User: The target is a bacterial Protein NO VEIN C-terminal domain-containing protein: MLLTAEKSECEKNQKIIVSRDKGSSCQHRAINDKGQSDVRQYQLDGKLVVDETCCDYLVLNDSTKSAYFIELKGSDIRTAVSQLEVTERRFRAELKGYAMFYRIIAKKMRTHELKSNTVRKFQDKYGAKLQYATEKMEERI

The starting binder is this antibody Fv: VH: QVQLQESGPGLVKPSQTLSLTCSFSGFSYSISNIDAGWIRQPSGKGLEWLAYINFKKKTDYNPSLKSRLTISKDTSKNQVSLKITSVTAADTAVYFCARDLKGFYDYWGQGTLVTVSS VL: DIQMTQSTSSLSASVGDRVTITCRASQRIFSEIAWYQQKPGKAVKLLIYYGYALQSGVPSRFSGSGSGTDYTLTISSLQQEDFATYFCQQSYSKVYTFGQGTKLEIK

Modelled complex:
């Protein structure tokens, strides 16, 4: 198993979990109110997963059984969703019983990219579980 | 329990190279997965950030000192090191290593004093 | 480089006082600021990260606030062990910078 507690990059009760590269404007902030939930964070691309394409970060709330797959910039939105799906399939067995959420944070998003047939199909498939933001996303987990 | 400990020469002569080592202990895995930095404090003065190294060994340096600084990791020894070349009296300070957790330093060493004197 | 300015280098106060220490950034840093406590002979201690989040093991009398360029650390009821030097630090840029420090002394 790759998603072990000892490999988590955040403390079990950490209050704010930030996923970003140093100096980048693109980031995801997960808010664990008052540290009430058991949380984990993994940097996947180039750290936990070295042999394949995957998303950048995975944030888990083990108390609610929620998994947040996070892609930070780098690709167009269609490529980003594909990377998130590949990553989810890779860890599906380890995350049995978890609800899956997908987050894409980019420096800029163009309206025509969001309206493409490919992106629209992903939005239809995932609904509110797939969310986008420009530069910063903050959410309670 | 996590501990960081700096080790250095105490006294260095001008123009020589200052070498510092930070030993990490109490982690459940090697420091290959840990981001780290070095900070210094001249006597009675504020803190000055020096260098950063991440889990991929990517580095960043204080631009005012960049030409003289080298940060490195030795994962087999659980150590992060800093070298400062061509030292002067202005490099006299307490030197700290610290773990960088996404932009803040949550664990610090106790510091080691380095004096640059003829 | 982003300059961090703590305009007060020394502040006198009594046990029980409410104390506010300020830090101003030379540009917006979007709450990417941490506060540290330094006591003589002891390791530096993280108090507040990301502008307002209290580090584990830090007493609840410490709080952080602010936005844009202006940030504060507040001690709601000063205790004897709180007499120390306090530093702010920004991590918004690749080049981290610290404030000059504010020494909190017994009045």
């Amino acid at each position: 198993m790759l998603l072990t507690a000892e490999k988590s990059e955040c403390e079990k009760n950490q209050k704010i979990i930030v996923s970003r590269d140093k100096g980048s404007s693109c980031q995801h902030r997960a808010i664990n109110d008052k540290g009430q939930s058991d949380v984990r964070q993994y940097q996947l691309d180039g750290k936990l997963v070295v042999d394949e394409t995957c998303c950048d970060y995975l944030v888990l709330n083990d108390s609610t059984k929620s998994a947040y797959f996070i892609e930070l910039k780098g690709s167009d939105i269609r490529t980003a969703v594909s990377q998130l799906e590949v990553t989810e399939r890779r860890f599906r067995a380890e995350l049995k019983g978890y609800a899956m959420f997908y987050r894409i944070i980019a420096k800029k998003m163009r309206t025509h990219e969001l309206k493409s047939n490919t992106v629209r199909k992903f939005q239809d498939k995932y609904g509110a579980k797939l969310q986008y933001a420009t530069e910063k996303m903050e959410e309670r987990i | 329990q996590v501990q960081l400990q700096e080790s250095g020469p105490g006294l260095v002569k001008p123009s020589q190279t200052l070498s510092l080592t930070c030993s990490f202990s109490g982690f459940s895995y090697s420091i290959s997965n840990i981001d780290a930095g070095w900070i210094r404090q001249p006597s009675g003065k504020g803190l000055e950030w020096l260098a950063y190294i991440n889990f991929k060994k990517k580095t960043d340096y204080n631009p005012s000192l960049k030409s003289r600084l080298t940060i490195s990791k030795d994962t087999s020894k659980n150590q992060v090191s800093l070298k400062i070349t061509s030292v002067t009296a202005a490099d006299t300070a307490v030197y700290f290593c610290a773990r960088d957790l996404k932009g803040f330093y949550d664990y610090w060493g106790q510091g080691t004093l380095v004096t640059v004197s003829s | 480089d982003i300059q961090m300015t703590q305009s007060t280098s020394s502040l006198s106060a009594s046990v029980g006082d409410r104390v506010t220490i300020t830090c101003r950034a030379s540009q917006r840093i979007f709450s990417e600021i941490a506060w540290y406590q330094q006591k003589p002979g002891k390791a530096v201690k993280l108090l507040i990260y990301y502008g307002y989040a209290l580090q584990s093991g830090v007493p609840s009398r410490f709080s952080g606030s602010g936005s844009g360029t202006d940030y504060t650390l507040t001690i709601s009821s000063l205790q004897q062990e709180d007499f120390a030097t306090y530093f702010c630090q920004q991590s918004y840029s690749k080049v981290y910078t610290f404030g000059q420090g504010t020494k909190l002394e017994i009045k």

Where do they meet?

Model: Every structure and outcome here is computed, with nothing measured. Numbering is sequential along each chain; binder residues are marked VH or VL, and all others belong to the target.

The site is mostly strands and loops. VL E32 faces the basic R20, R29 and K136, while VL Y50, VL Y52 and VL A53 cover I16. VH D60 pairs with K22, VH K102 pairs with E9, and VH F55 rests against Q43, G46 and K47. Each mutant is compared with the parent, meaning the best design so far.

User: What do VL Y49W and VL Q55T do together?

Model: The mutant comes out far behind in the prediction. In the parent, framework residue VL Y49 hydrogen-bonds to the K15 backbone, and VL Q55 in CDR-L2 grazes E11. The mutant cannot be placed reliably on the target. Tryptophan may be unable to reproduce that bond, but either mutation could be responsible.

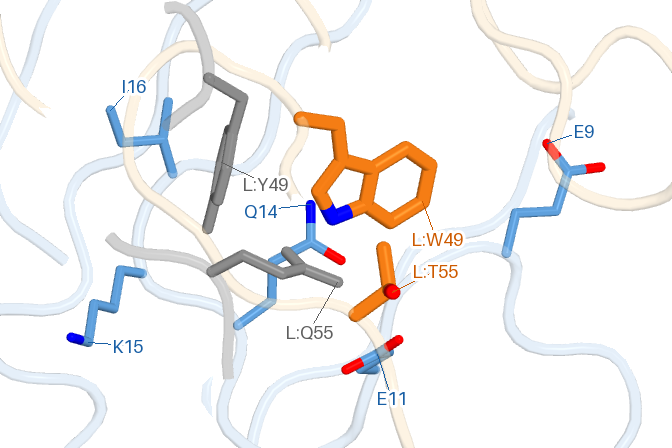
VL Y49W and VL Q55T near target E11, Q14 and K15, with old side chains gray, new ones orange and target residues blue. In every panel, a dashed line is a polar contact in that particular model; the discussion ignores those that don't recur across predictions.

User: What about VH F55H with VH Y107E?

Model: The pair is predicted to be very harmful. VH F55 in CDR-H2 lies against Q43, G46 and K47, whereas VH Y107 in CDR-H3 only brushes E11. No dependable binding geometry remains. Histidine offers less nonpolar surface, and glutamate could repel E11, though the two effects are not separated.

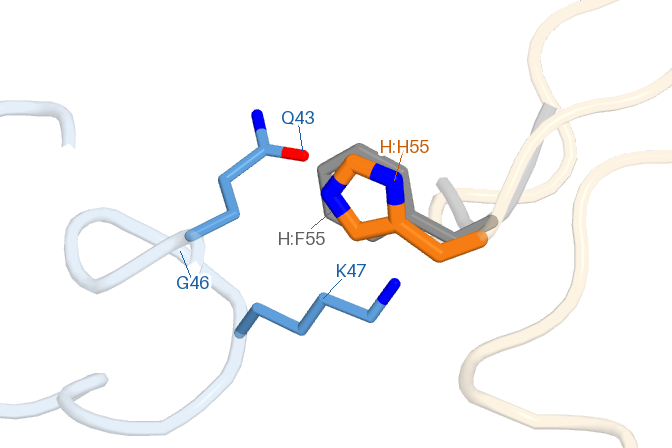
VH F55H beside target Q43, G46 and K47.

User: And VH S28G alone?

Model: The modelled interaction gets much weaker. This CDR-H1 serine has only a glancing contact with E6, so the contacts do not explain why the mutant lacks a convincing fit. Glycine might make the loop too flexible.

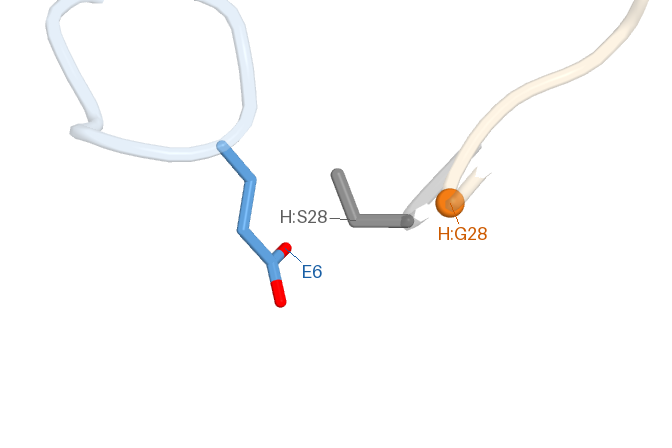
VH S28G near target E6.

User: How does VH K102Q fare with VL E32D?

Model: This mutant is predicted to bind far more weakly. VH K102 in CDR-H3 forms a salt bridge with E9 and leans on Y57. VL E32 in CDR-L1 bridges to R20, R29 and K136 and hydrogen-bonds to Q27. One mutation removes a charge and the other shortens an acidic side chain. The resulting complex is too uncertain to show which matters.

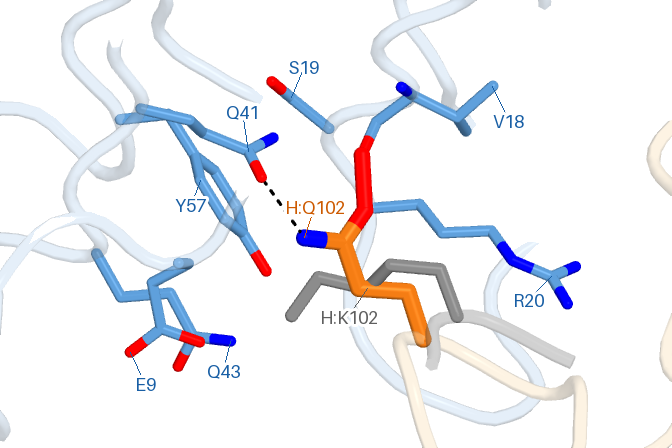
VH K102Q among target E9, R20, Q43 and Y57.

User: What happens with VH F55D and VL Y49F?

Model: The predicted effect is strongly negative, with no trustworthy placement. Aspartate puts a small charged group where a ring meets Q43, G46 and K47, and phenylalanine lacks the hydroxyl that presumably bonds to the K15 backbone. Either loss could account for it.

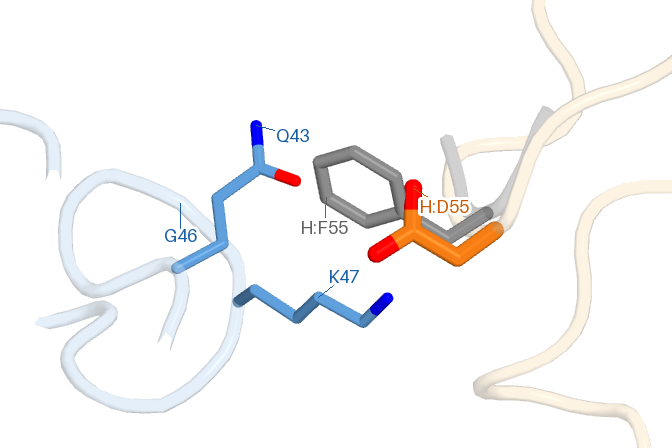
VH F55D laid onto the parent's pose, by target Q43, G46 and K47.

User: And VH F55Y with VH L101E?

Model: They come out far behind in the prediction. Tyrosine keeps the ring facing Q43, G46 and K47 but adds a hydroxyl. VH L101 in CDR-H3 lightly touches E9 and Q14, so glutamate there may be repelled by E9. With both changed and the new contacts unresolved, that remains an inference.

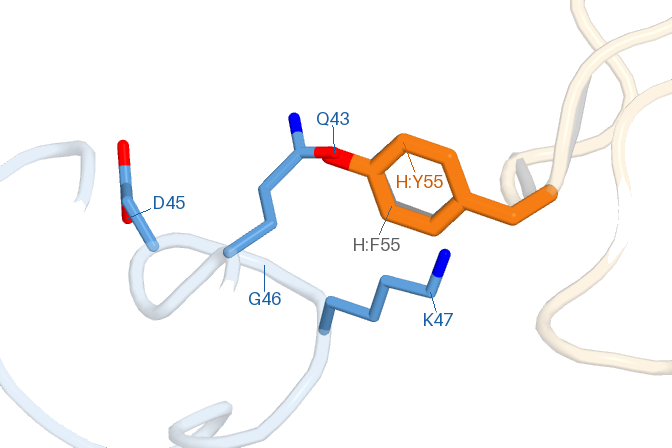
VH F55Y overlaid on the parent's pose, with target Q43, D45, G46 and K47.

User: What does VH K56F do?

Model: It is predicted to be very harmful. The CDR-H2 lysine sits against G46, and with phenylalanine the Fv finds no clear position. A rigid ring may suit this target loop less well than a flexible, charged chain.

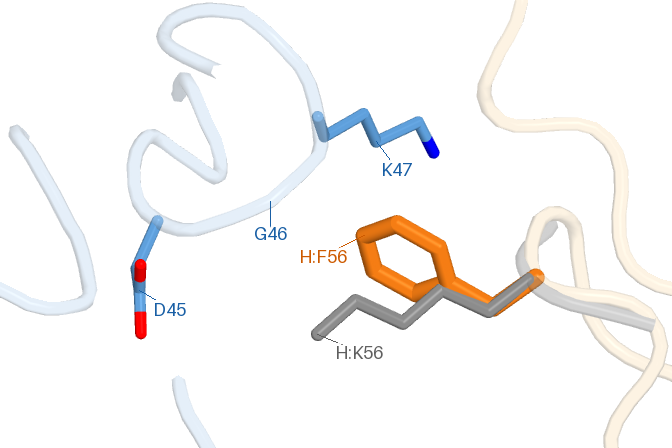
VH K56F superimposed on the parent's pose, near target D45, G46 and K47.

User: How about VL Y49E?

Model: The modelled interaction becomes far weaker. The parent's hydrogen bond to the K15 backbone gives way to an interface too uncertain to read. Since this mutation stands alone, it suggests that the tyrosine's reach and ring serve better than a negative charge, even beside a target lysine.

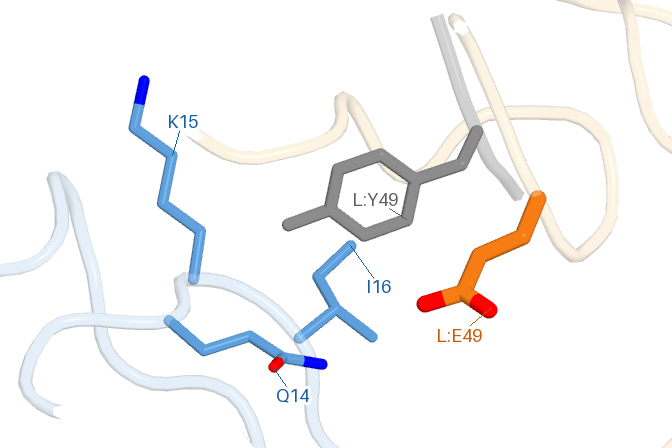
VL Y49E next to target Q14, K15 and I16.

User: And VH F55R?

Model: The mutant is predicted to bind much more weakly, so the starting design is still the parent. Replacing the ring that covers Q43, G46 and K47 is enough to leave the complex ill-defined. Arginine may repel K47, but a preference for a nonpolar ring would also fit the histidine, aspartate and tyrosine mutants.

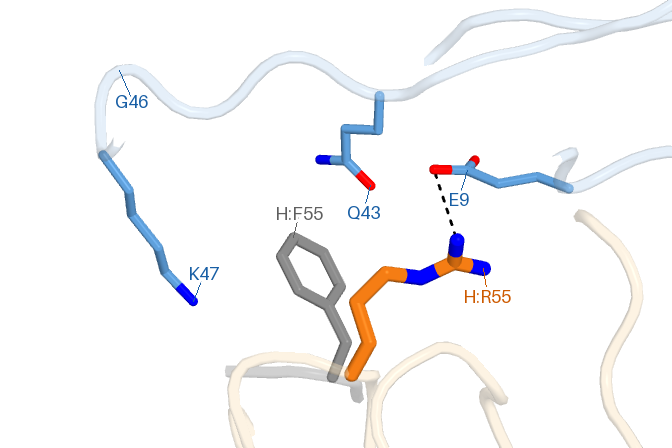
VH F55R with target E9, Q43, G46 and K47.

User: What about VL E32D with VL L54N?

Model: This mutant comes out ahead in the prediction and becomes the parent, carrying both mutations forward. VL D32 keeps the salt bridge to R20 but loses the glutamate's links to R29, K136 and Q27. In CDR-L2, the backbone hydrogen bond from VL L54 to K15 fades to a light touch with asparagine. These thinner contacts do not explain the gain, and neither mutation can take the credit alone.

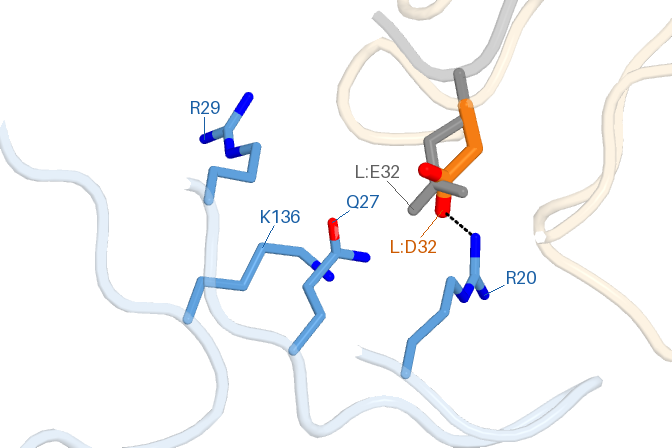
VL E32D facing target R20, Q27, R29 and K136.

User: What does VH K102Q do by itself on this parent?

Model: Its predicted effect is strongly negative. Here the lysine forms a salt bridge with E9, hydrogen-bonds to Q43 and lies along R20 and Y57. With glutamine, no reliable arrangement emerges. Glutamine can hydrogen-bond but cannot form an ion pair, so the charge probably matters. This could also explain the earlier result alongside VL E32D.

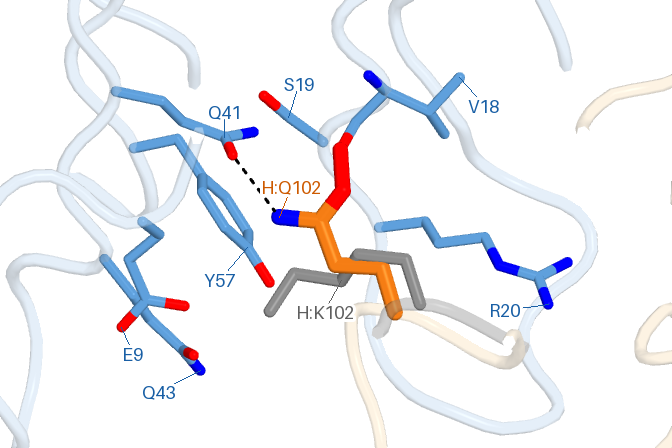
VH K102Q surrounded by target E9, R20, Q41, Q43 and Y57.

User: How do VH N54F and VH D60T fare?

Model: Together they are predicted to be very harmful. Both lie in CDR-H2, where VH N54 has no lasting target contact and VH D60 pairs with K22. The mutant's placement is doubtful. Threonine cannot keep the salt bridge, which is a plausible cause, although phenylalanine might also disturb the loop.

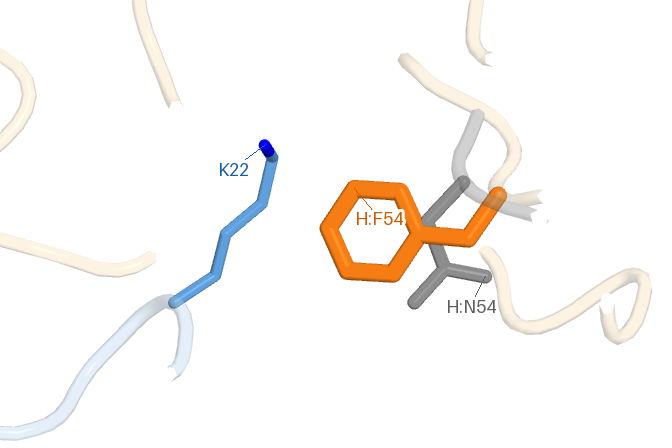
VH N54F with target K22.

User: And VL N54W?

Model: It comes out behind in the prediction, so asparagine stays. Both side chains only skim K15, while elsewhere VL F30 loses its contact with K136. The large ring appears to gain nothing locally and may shift how VL sits.

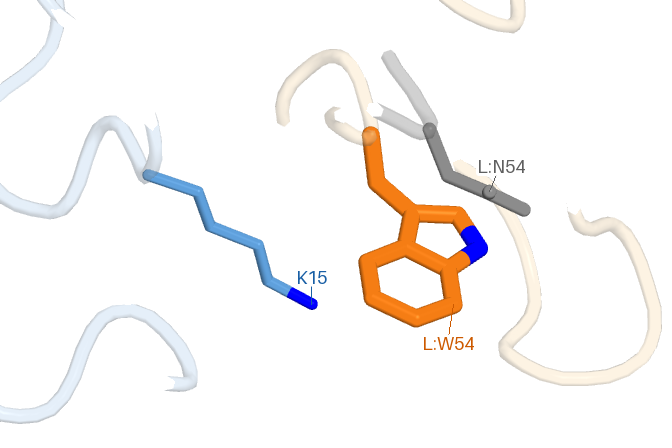
VL N54W beside target K15.

User: What happens with VH Y29L?

Model: The modelled interaction gets stronger, making this the new parent. The CDR-H1 tyrosine grazes E6 and S8, whereas leucine has no persistent contact. Elsewhere, VH I31 settles against E6, VH K56 hydrogen-bonds to the G46 backbone, and VH R99 gains a salt bridge with E11. VH K102 loses its contacts with Q43 and Y57, and VL F30 leaves K136. The benefit seems indirect, perhaps because a smaller side chain lets the loops resettle.

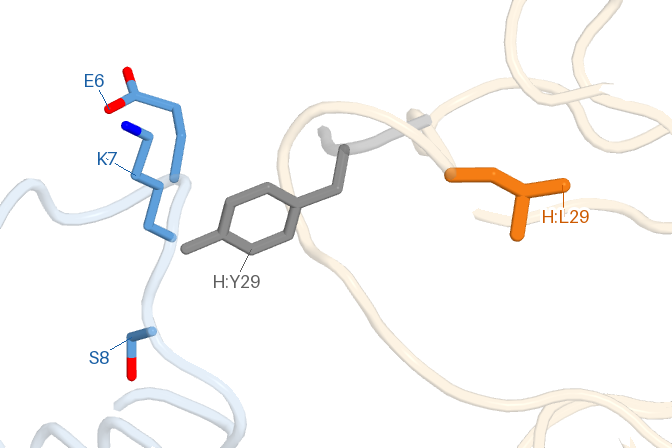
VH Y29L near target E6, K7 and S8.

User: What about VH D60W with VL S31Y?

Model: The mutant is predicted to bind far more weakly and has no credible docked structure. Tryptophan removes the charge that pairs with K22, while tyrosine adds bulk where the CDR-L1 serine just reaches R29. This again suggests that the VH D60 salt bridge matters, but crowding near R29 is also possible.

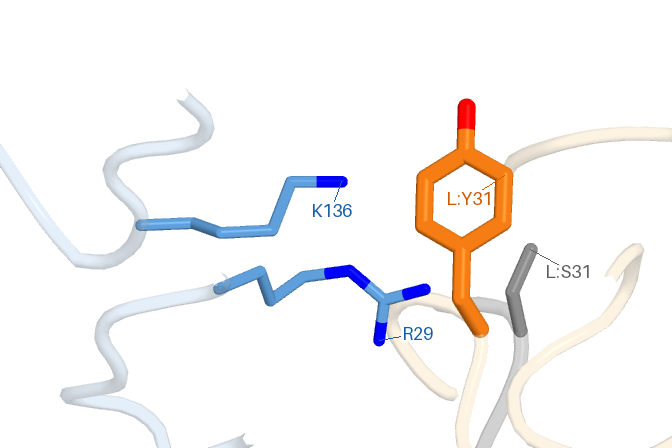
VL S31Y by target R29 and K136.

User: And VH L101K?

Model: It is predicted to be helpful and is kept. Leucine only brushes E9, E11 and Q14, whereas lysine hydrogen-bonds to the E9 backbone. VH K102 regains its bond to Q43 and no longer sits close to the like-charged K47, although the VH I31 contact with E6 and the VH K56 bond to G46 disappear. A positive hydrogen-bond donor plausibly suits this acidic loop, consistent with the setback for the pair containing VH L101E.

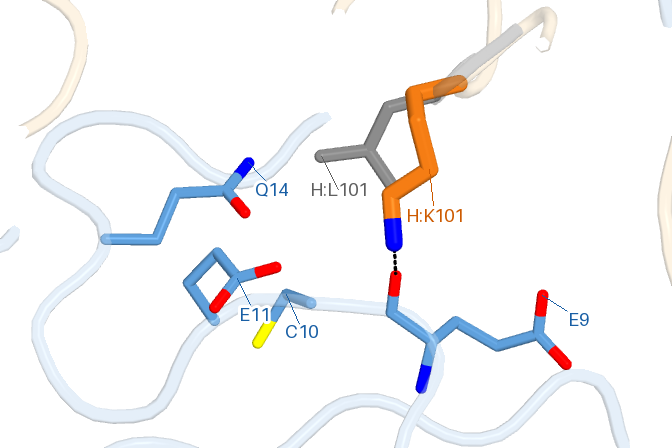
VH L101K against target E9, C10, E11 and Q14.

User: Which design is best overall?

Model: The one combining VH Y29L, VH L101K, VL E32D and VL L54N: VH: QVQLQESGPGLVKPSQTLSLTCSFSGFSLSISNIDAGWIRQPSGKGLEWLAYINFKKKTDYNPSLKSRLTISKDTSKNQVSLKITSVTAADTAVYFCARDKKGFYDYWGQGTLVTVSS VL: DIQMTQSTSSLSASVGDRVTITCRASQRIFSDIAWYQQKPGKAVKLLIYYGYANQSGVPSRFSGSGSGTDYTLTISSLQQEDFATYFCQQSYSKVYTFGQGTKLEIK

It comes out far ahead of the start in the prediction, with a confidently modelled interface. In this complex, VL D32 reaches R29 and Q27 as well as R20, and the backbone of VL N54 bonds to K15.

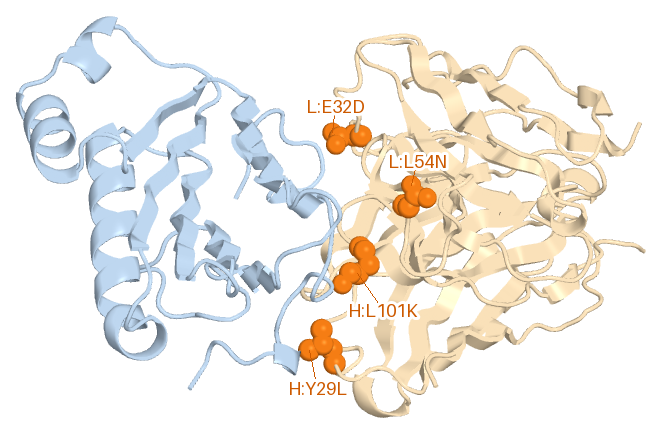
The whole final complex, with the target pale blue, the binder pale orange and side chains that differ from the start as orange spheres.

User: What does this target want from a binder?

Model: The predictions favor matching charge patch by patch: lysines at VH 101 and 102 toward E9, aspartate at VL 32 toward R20 and R29, and probably aspartate at VH 60 toward K22. They also favor phenylalanine at VH 55 against Q43, G46 and K47, and tyrosine at VL 49 for the K15 backbone. Tyrosines at VL 50 and 52 cover I16, and those at VH 52 and VL 96 meet K22, though no mutant tests them.

Around the edges, the preference is for serine at VH 28, leucine at VH 29, lysine at VH 56 and asparagine at VL 54, whose gain over leucine is seen only together with VL D32. The predictions argue against neutralizing VH K102, putting charges at VH 55 or VL 49, glycine at VH 28, and bulky rings at VH 56 or VL 54.